The target is a bacterial LysM domain-containing protein.

Target sequence: MIQEYQTKEAELQAKIQDVQKVVDGLNADVKDLQGKIDAVSKELEDCQATLEKISKYVVKPGDWLSKLAEYDEVYGHGNYRRWKEIYKANTDLIKNPDLILPGWELKIPRP

Starting minibinder sequence: SSEIRIVELKGREYNVLYLPDDDAANSGFVQLDDNPDVNAVIVSRDIAEDIAEKVREHGKKAEVFELDGKGVVAIV

Here is the predicted structure of the unmutated complex.
Amino acid sequence: MIQEYQTKEAELQAKIQDVQKVVDGLNADVKDLQGKIDAVSKELEDCQATLEKISKYVVKPGDWLSKLAEYDEVYGHGNYRRWKEIYKANTDLIKNPDLILPGWELKIPRP
Amino acid sequence: SSEIRIVELKGREYNVLYLPDDDAANSGFVQLDDNPDVNAVIVSRDIAEDIAEKVREHGKKAEVFELDGKGVVAIV
């Protein structure tokens, strides 16, 4: 009688420990996945900030579209013909492609 | 109505593109680099040397002349 209850109690305690191991493993997995999500979210945030920064150019005195299209911060040397992409992206500001004003913030199309 | 005219500058003939606006820096540079029928453009004096510098960066020899109060950027 008493020995039978003691054996059953030991069996239940073993089952509780097994379940606790599974729960502990799942909790560790959740924490690990949360850390990975945070890392990927940080990388995405940094990438989006970089993309926003390089997607704009503020016109300076002496600029014209085909000149600024060759700036290192824009498209680089050899790319003056890409001025048409800048023009098409900024038809809200640019009415005459020969007339851009210092201080204008131009959208710079990126792939 | 952009026209190409033959103009003599310092004893040489150039095919000069007359642009309708004084502030035609973009059009002037693009024409000089891309248009084989044009070897000079007329622009405002204050941008002529800037255009010439850009043309020289592309490996061409450019000079700036004055004509009727304007700048002429010529491929020499």

All structures and effects on binding here are a prediction model's estimates, presumably reasonable but not measured.

## Mutant 1: N26L

Binder N26, in helix 1, rests against target W64 and D98. It hydrogen-bonds to target S66 at both side chain and backbone, and through its own backbone to D98. Is N26L an improvement over the starting design?

Prediction: No, it is a step backward, and the starting design remains the current lead. The model cannot place this mutant reliably. Leucine is close to asparagine in size but lacks its amide, so losing the bonds to S66 is a likely cause.

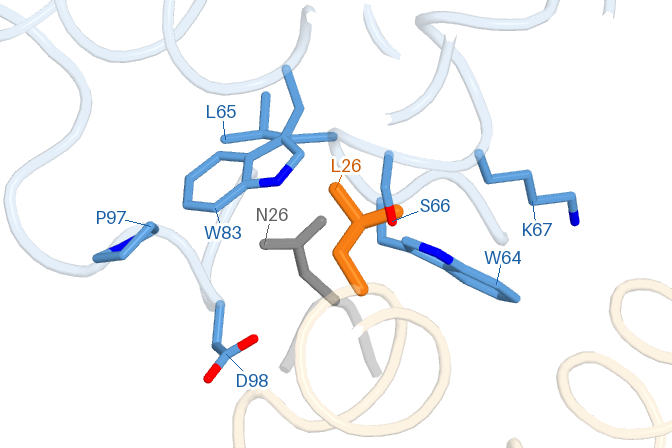
N26L laid onto the earlier pose, with the old side chain in gray, the new one in orange and target residues, including W64, S66 and D98, in blue. Each close-up shows one of several predicted models, with close polar atoms joined by dashes; the text counts only contacts that most of the models share.

## Mutant 2: D23Y

Binder D23 lies in a loop and only grazes target D98. Is the D23Y mutant a stronger binder than the current lead, or a weaker one?

Prediction: A stronger binder, as modelled, and D23Y is carried forward. Y23 also makes little contact with D98, but neighboring binder A24 now settles against it. Removing a negative charge near the target's aspartate may let the loop approach more easily.

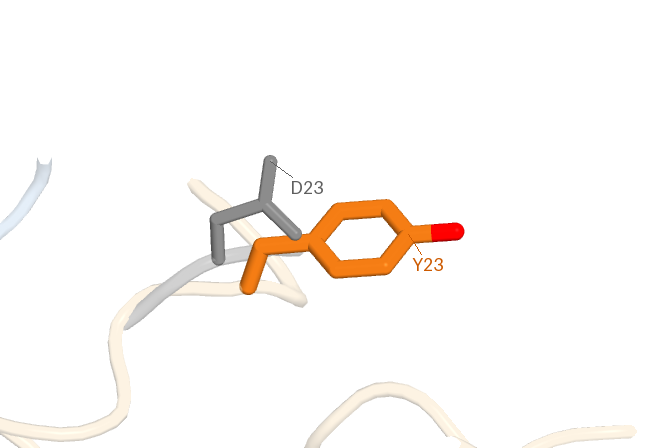
D23Y, with no target residue close enough to be drawn.

## Mutant 3: E57S

Binder E57, in helix 2, makes only glancing contact with target H77. Is E57S a good idea or a bad idea for binding?

Prediction: A bad idea; expected binding drops sharply. No dependable pose emerges, and so marginal a contact does not explain so large a loss.

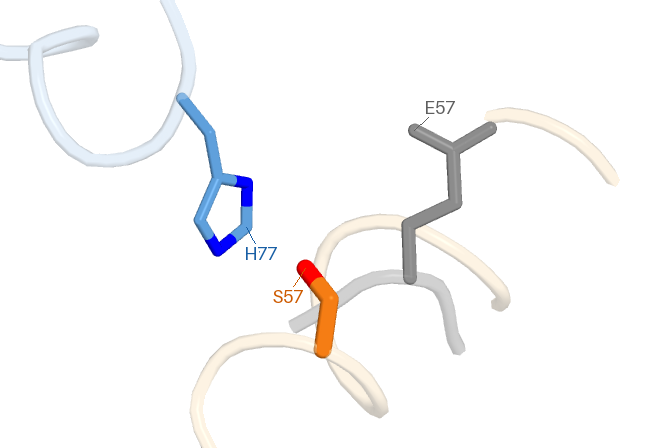
E57S beside target H77.

## Mutant 4: D34K

Binder D34, in helix 1, forms a salt bridge with target R81. If we make D34K, do we lose affinity?

Prediction: Yes, computed affinity falls steeply, and the binder's placement becomes uncertain. Reversing the charge puts a positive side chain by the target's arginine, probably turning an attraction into a repulsion.

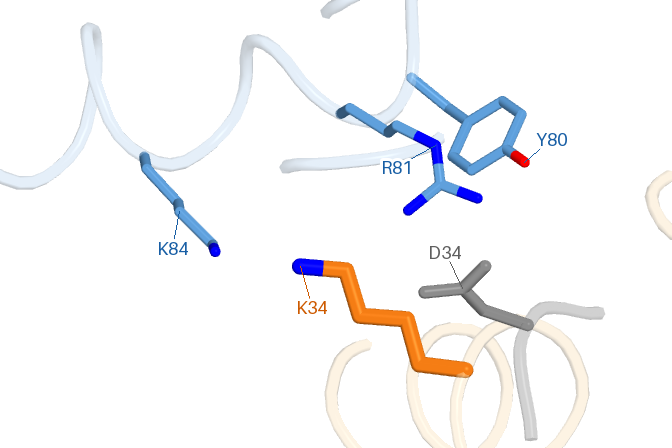
D34K with target Y80, R81 and K84.

## Mutant 5: V30A

Binder V30, in helix 1, nestles against target Y80 and W83. Does V30A help, hurt or make no difference?

Prediction: It hurts badly. The model finds no convincing arrangement for the complex. Alanine suits a helix, but it is probably too short to cover these aromatic rings as valine does, leaving a gap in the nonpolar packing.

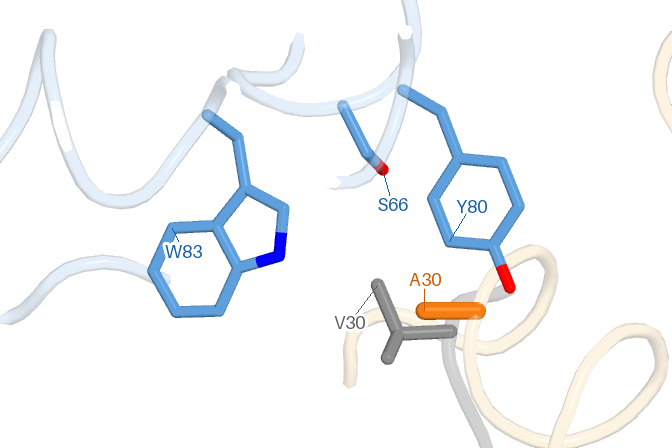
V30A laid onto the earlier pose, with target S66, Y80 and W83.

## Mutant 6: N26E

In the current lead, binder N26 still touches target W64 and D98 and hydrogen-bonds to S66 and D98. Is N26E an improvement?

Prediction: No, it is a long step backward, with no reliable pose. Glutamate is polar, but it is longer than asparagine and its side chain cannot donate a hydrogen bond. It likely fits S66 poorly while bringing a negative charge close to D98.

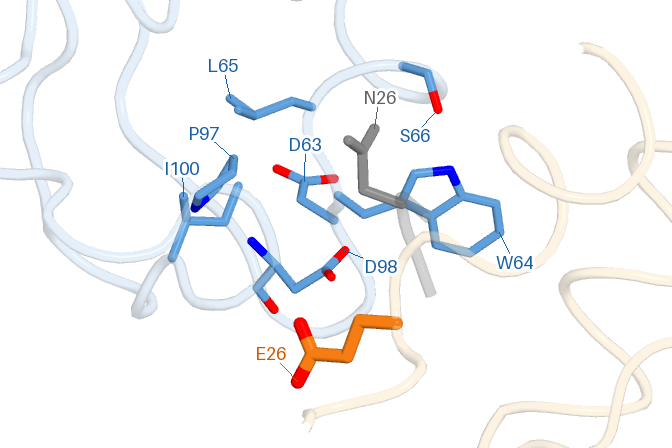
N26E laid onto the earlier pose, among target residues including D63, W64, S66 and D98.

## Mutant 7: I51R

Binder I51, in helix 2, lies against target W64. Which better describes the I51R mutant: stronger than the current lead, or weaker?

Prediction: Much weaker, according to the model, which cannot settle on a bound position. Arginine can stack on tryptophan in an open site, but here it may force a long, charged group into a space suited to a compact hydrocarbon.

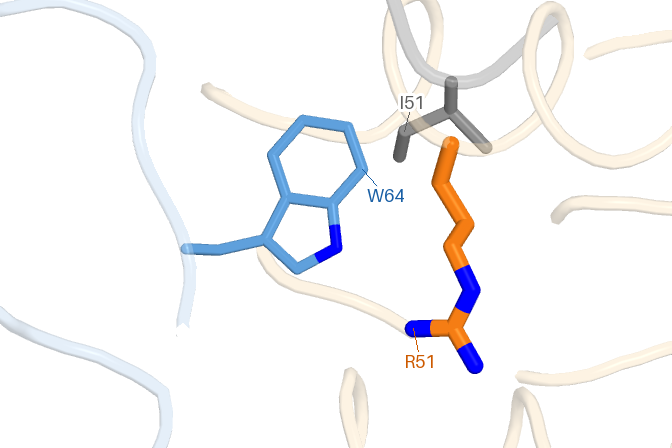
I51R next to target W64.

## Mutant 8: D21F

Binder D21 is a loop residue with no consistent target contact. Is D21F a good or a bad idea for binding?

Prediction: A good idea; predicted affinity rises, and D21F joins D23Y in the current lead. F21 now leans on target D98, while binder N26 stops packing against D98 and binder K54 loses touch with target K67. The gain may come from the ring's added contact, from removing another negative charge near D98, or from both.

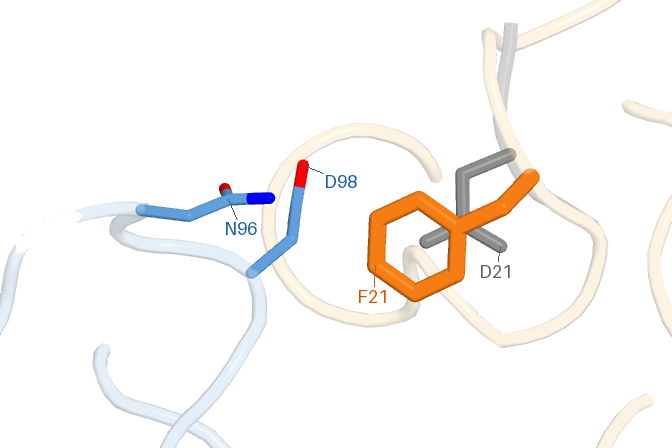
D21F with target N96 and D98.

## Mutant 9: D50H

Binder D50, in helix 2, sits against target W64. Does making D50H cost us affinity?

Prediction: Yes, modelled affinity falls a long way. H50 still touches W64, so the contacts do not account for the loss. Keeping a contact is no guarantee that a substitution is tolerated.

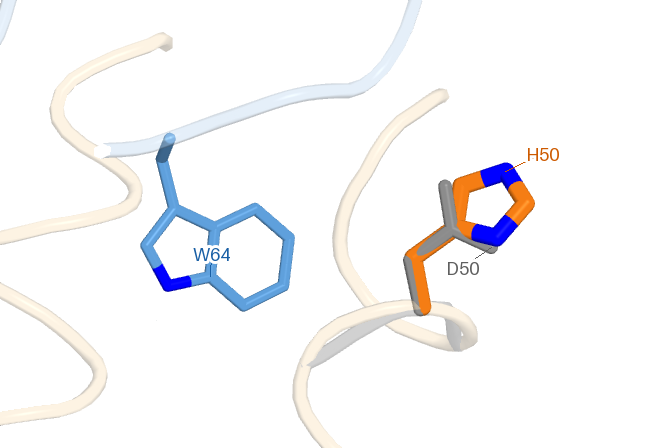
D50H beside target W64.

## Mutant 10: A24K

Binder A24, in the loop before helix 1, is tucked against target D98. How does A24K rate: helpful, harmful or neutral?

Prediction: Very harmful, and the mutant has no trustworthy pose. A lysine near an aspartate might suggest a salt bridge, but that requires room and the proper geometry. The loop may lie too close to the target to accommodate such a long side chain.

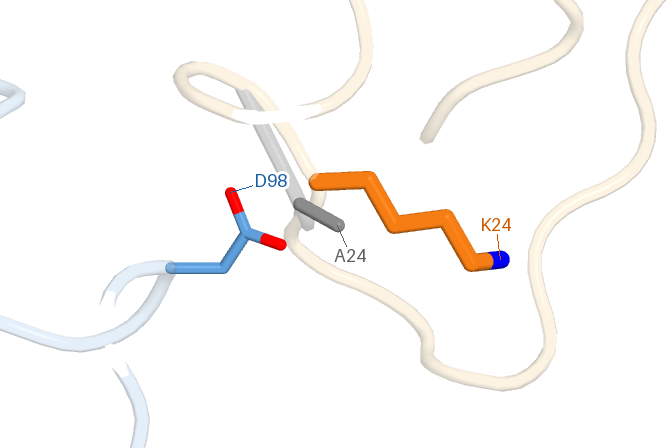
A24K next to target D98.

## Mutant 11: D33M

Binder D33, in helix 1, touches target Y80 and hydrogen-bonds to it. Does D33M improve on the current lead?

Prediction: Yes, it is a large improvement, and D33M is carried forward. M33 gives up the hydrogen bond but stays against Y80, and binder K54 regains its contact with target K67. A flexible, nonpolar methionine probably suits the tyrosine ring better than a carboxylate, which is costly to strip of water.

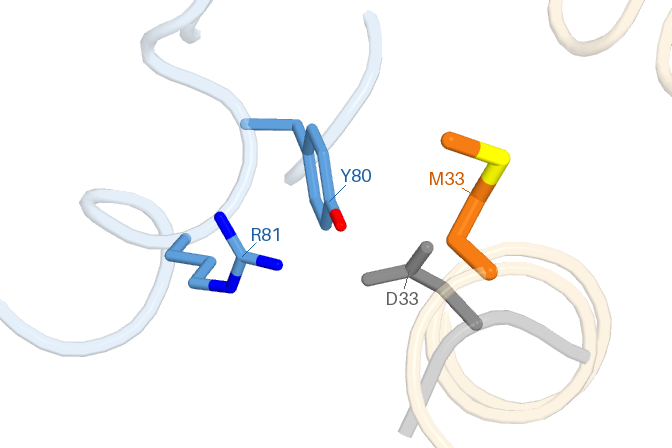
D33M with target Y80 and R81.

## Mutant 12: S27D

Binder S27, in helix 1, hydrogen-bonds to target D98 through both its side chain and its backbone. Does S27D make a stronger binder or a weaker one?

Prediction: A far weaker one is expected. D27 loses both bonds and merely brushes target W83. Serine's hydroxyl can donate a hydrogen bond to D98, whereas a charged aspartate cannot and probably repels it.

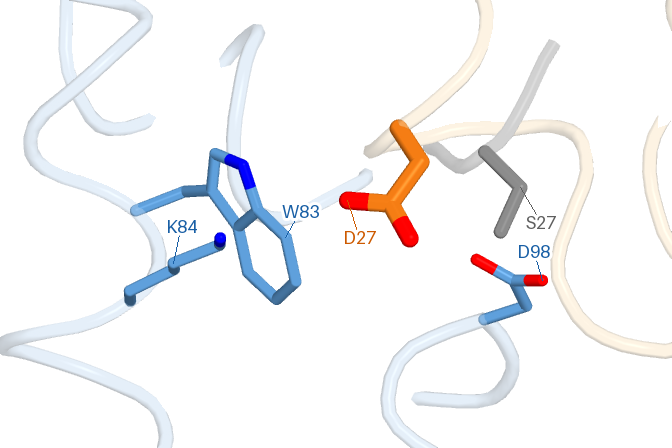
S27D with target W83, K84 and D98.

## Mutant 13: H58Y

Binder H58, in helix 2, hydrogen-bonds to target E70 and contacts target H77 and Y80. Is H58Y a good idea or a bad one?

Prediction: Neither, really. Computed binding holds steady, and the current lead keeps H58. Y58 retains those interactions, adds packing against target E70 and G78, and hydrogen-bonds to the G78 backbone. Binder K54, however, loses its contact with target K67, so gains and losses may cancel.

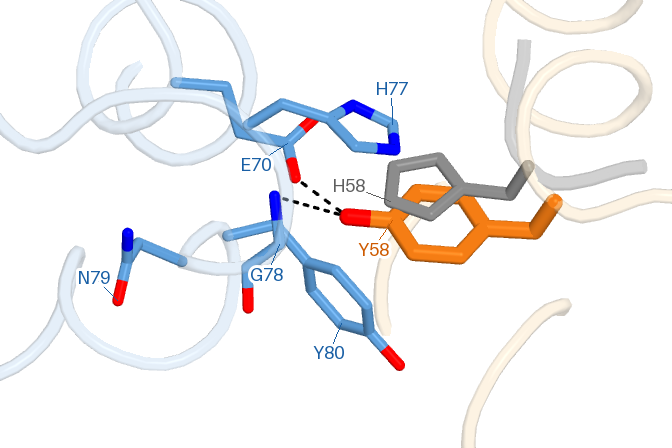
H58Y among target residues including E70, H77, G78 and Y80.

## Mutant 14: N26I

Binder N26 now lies against target W64 and W83, with its hydrogen bonds to target S66 and D98 intact. If we make N26I, do we lose affinity?

Prediction: Yes, predicted affinity drops heavily, and the bound arrangement is left in doubt. Like leucine, isoleucine has no side-chain group that can bond to S66. Its branching close to the backbone may also crowd the site.

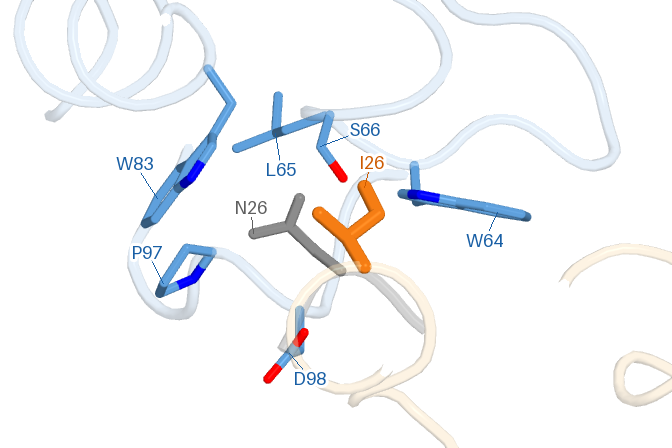
N26I laid onto the earlier pose, with target residues including W64, S66, W83 and D98.

## Mutant 15: S27E

Binder S27 holds target D98 through side-chain and backbone hydrogen bonds. Does S27E help, hurt or leave things unchanged?

Prediction: It hurts greatly. E27 trades those bonds for a salt bridge with target K84. Binder F21 and A24 also come away from D98, and binder N26 from target W64. As with aspartate, an acid here seems to push this region off D98, and the new salt bridge does not make up for it.

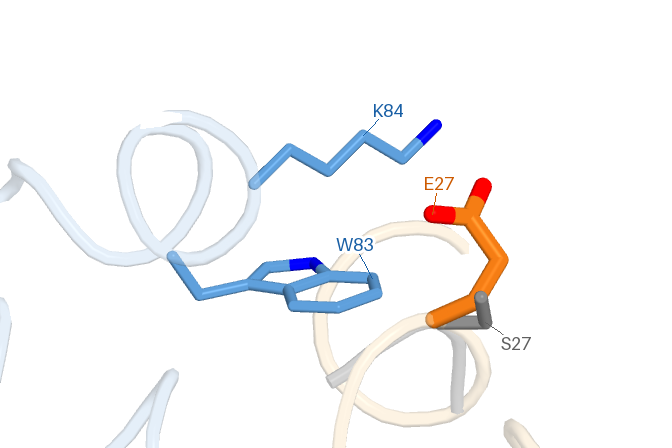
S27E with the old binder laid onto the new pose, near target W83 and K84.

## Mutant 16: I51L

Binder I51 provides a nonpolar contact with target W64. Is I51L an improvement over the current lead?

Prediction: No, it is on par, so I51 stays. L51 rests against W64 as well. Set beside the arginine result, this suggests that moderate size and nonpolar character matter more here than the exact branching.

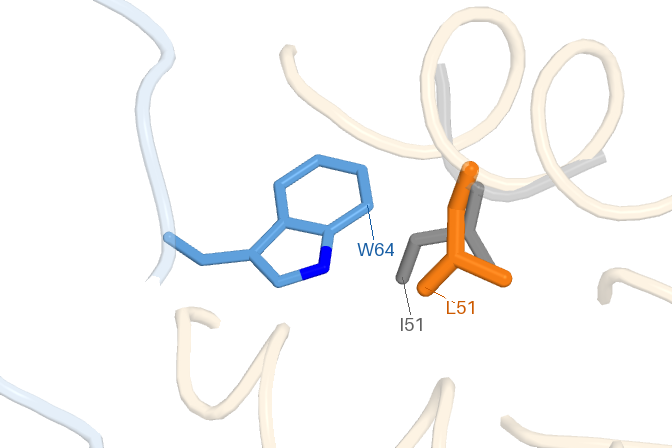
I51L beside target W64.

## Mutant 17: N26M

Binder N26 combines packing against target W64 and W83 with hydrogen bonds to target S66 and D98. Is the N26M mutant stronger or weaker than the current lead?

Prediction: Far weaker, as computed. M26 touches target W64, L65, S66, W83, P97 and D98 and keeps the backbone bond to D98, but the bonds to S66 disappear. Binder F29 also loses contact with target W64 and S66, and binder V30 with target W83. The longer side chain probably displaces its neighbors while failing to replace the amide's bonds.

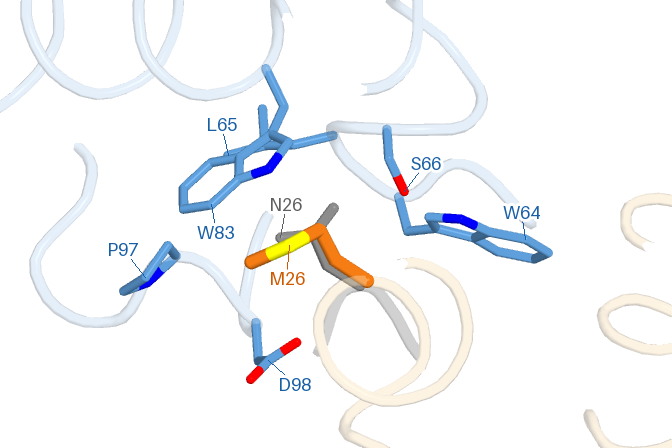
N26M among target W64, L65, S66, W83, P97 and D98.

## Mutant 18: K54H

Binder K54, in helix 2, lies along target W64, K67 and E70 and forms a salt bridge with E70. Is K54H a good or a bad idea for binding?

Prediction: Neither; modelled binding is about the same, and K54 is retained. H54 touches the same residues and replaces the salt bridge with a hydrogen bond to E70. A full positive charge seems unnecessary as long as the packing and a polar link remain.

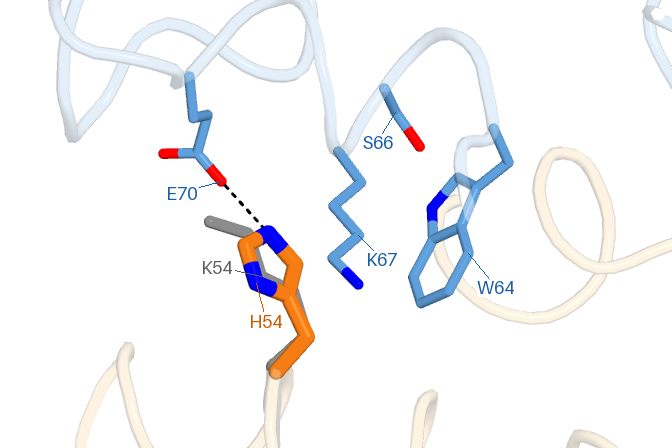
K54H with target W64, S66, K67 and E70.

## The final design and what the target wants

The best design of the series carries D21F, D23Y and D33M. It is predicted to bind far better than the starting design, and its interface is modelled with confidence.

Final sequence: SSEIRIVELKGREYNVLYLPFDYAANSGFVQLMDNPDVNAVIVSRDIAEDIAEKVREHGKKAEVFELDGKGVVAIV

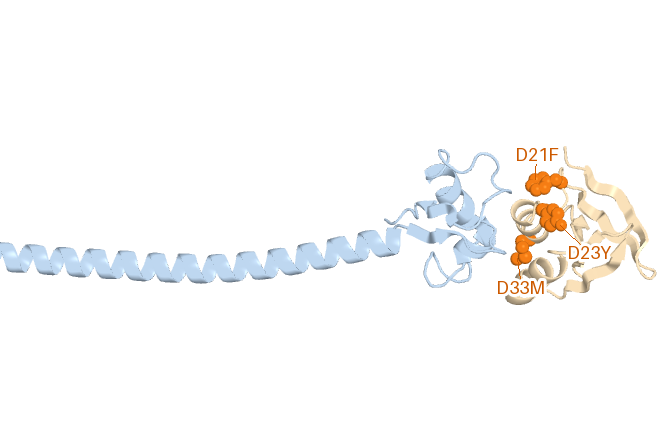
The whole final complex, with the target in pale blue, the binder in pale orange and the side chains that differ from the start as orange spheres.

The predictions favor a precise polar center in binder helix 1. Asparagine at 26 bonds to target S66 and D98, and leucine, isoleucine, methionine and glutamate all fare worse. Serine at 27 bonds to D98, and acids should be avoided there. In the preceding loop, aromatic residues are preferred to aspartate at 21 and 23, and a small alanine to lysine at 24.

Around that center, the favored design covers the target's aromatic rings with nonpolar side chains. Binder A25, F29 and I51 meet target W64, binder V30 meets target W83, and binder F29 and M33 meet target Y80. Methionine is much preferred to aspartate at 33, and leucine serves as well as isoleucine at 51. Arginine at 51 and the smaller alanine at 30 both carry large predicted costs.

The target's charged residues are best matched with complementary partners: binder D34 for target R81, and lysine or histidine at binder 54 and histidine or tyrosine at 58 for target E70. The predictions do not favor removing acids indiscriminately, since binder D34K, D50H and E57S all fare far worse, although only the first has an evident explanation in the contacts.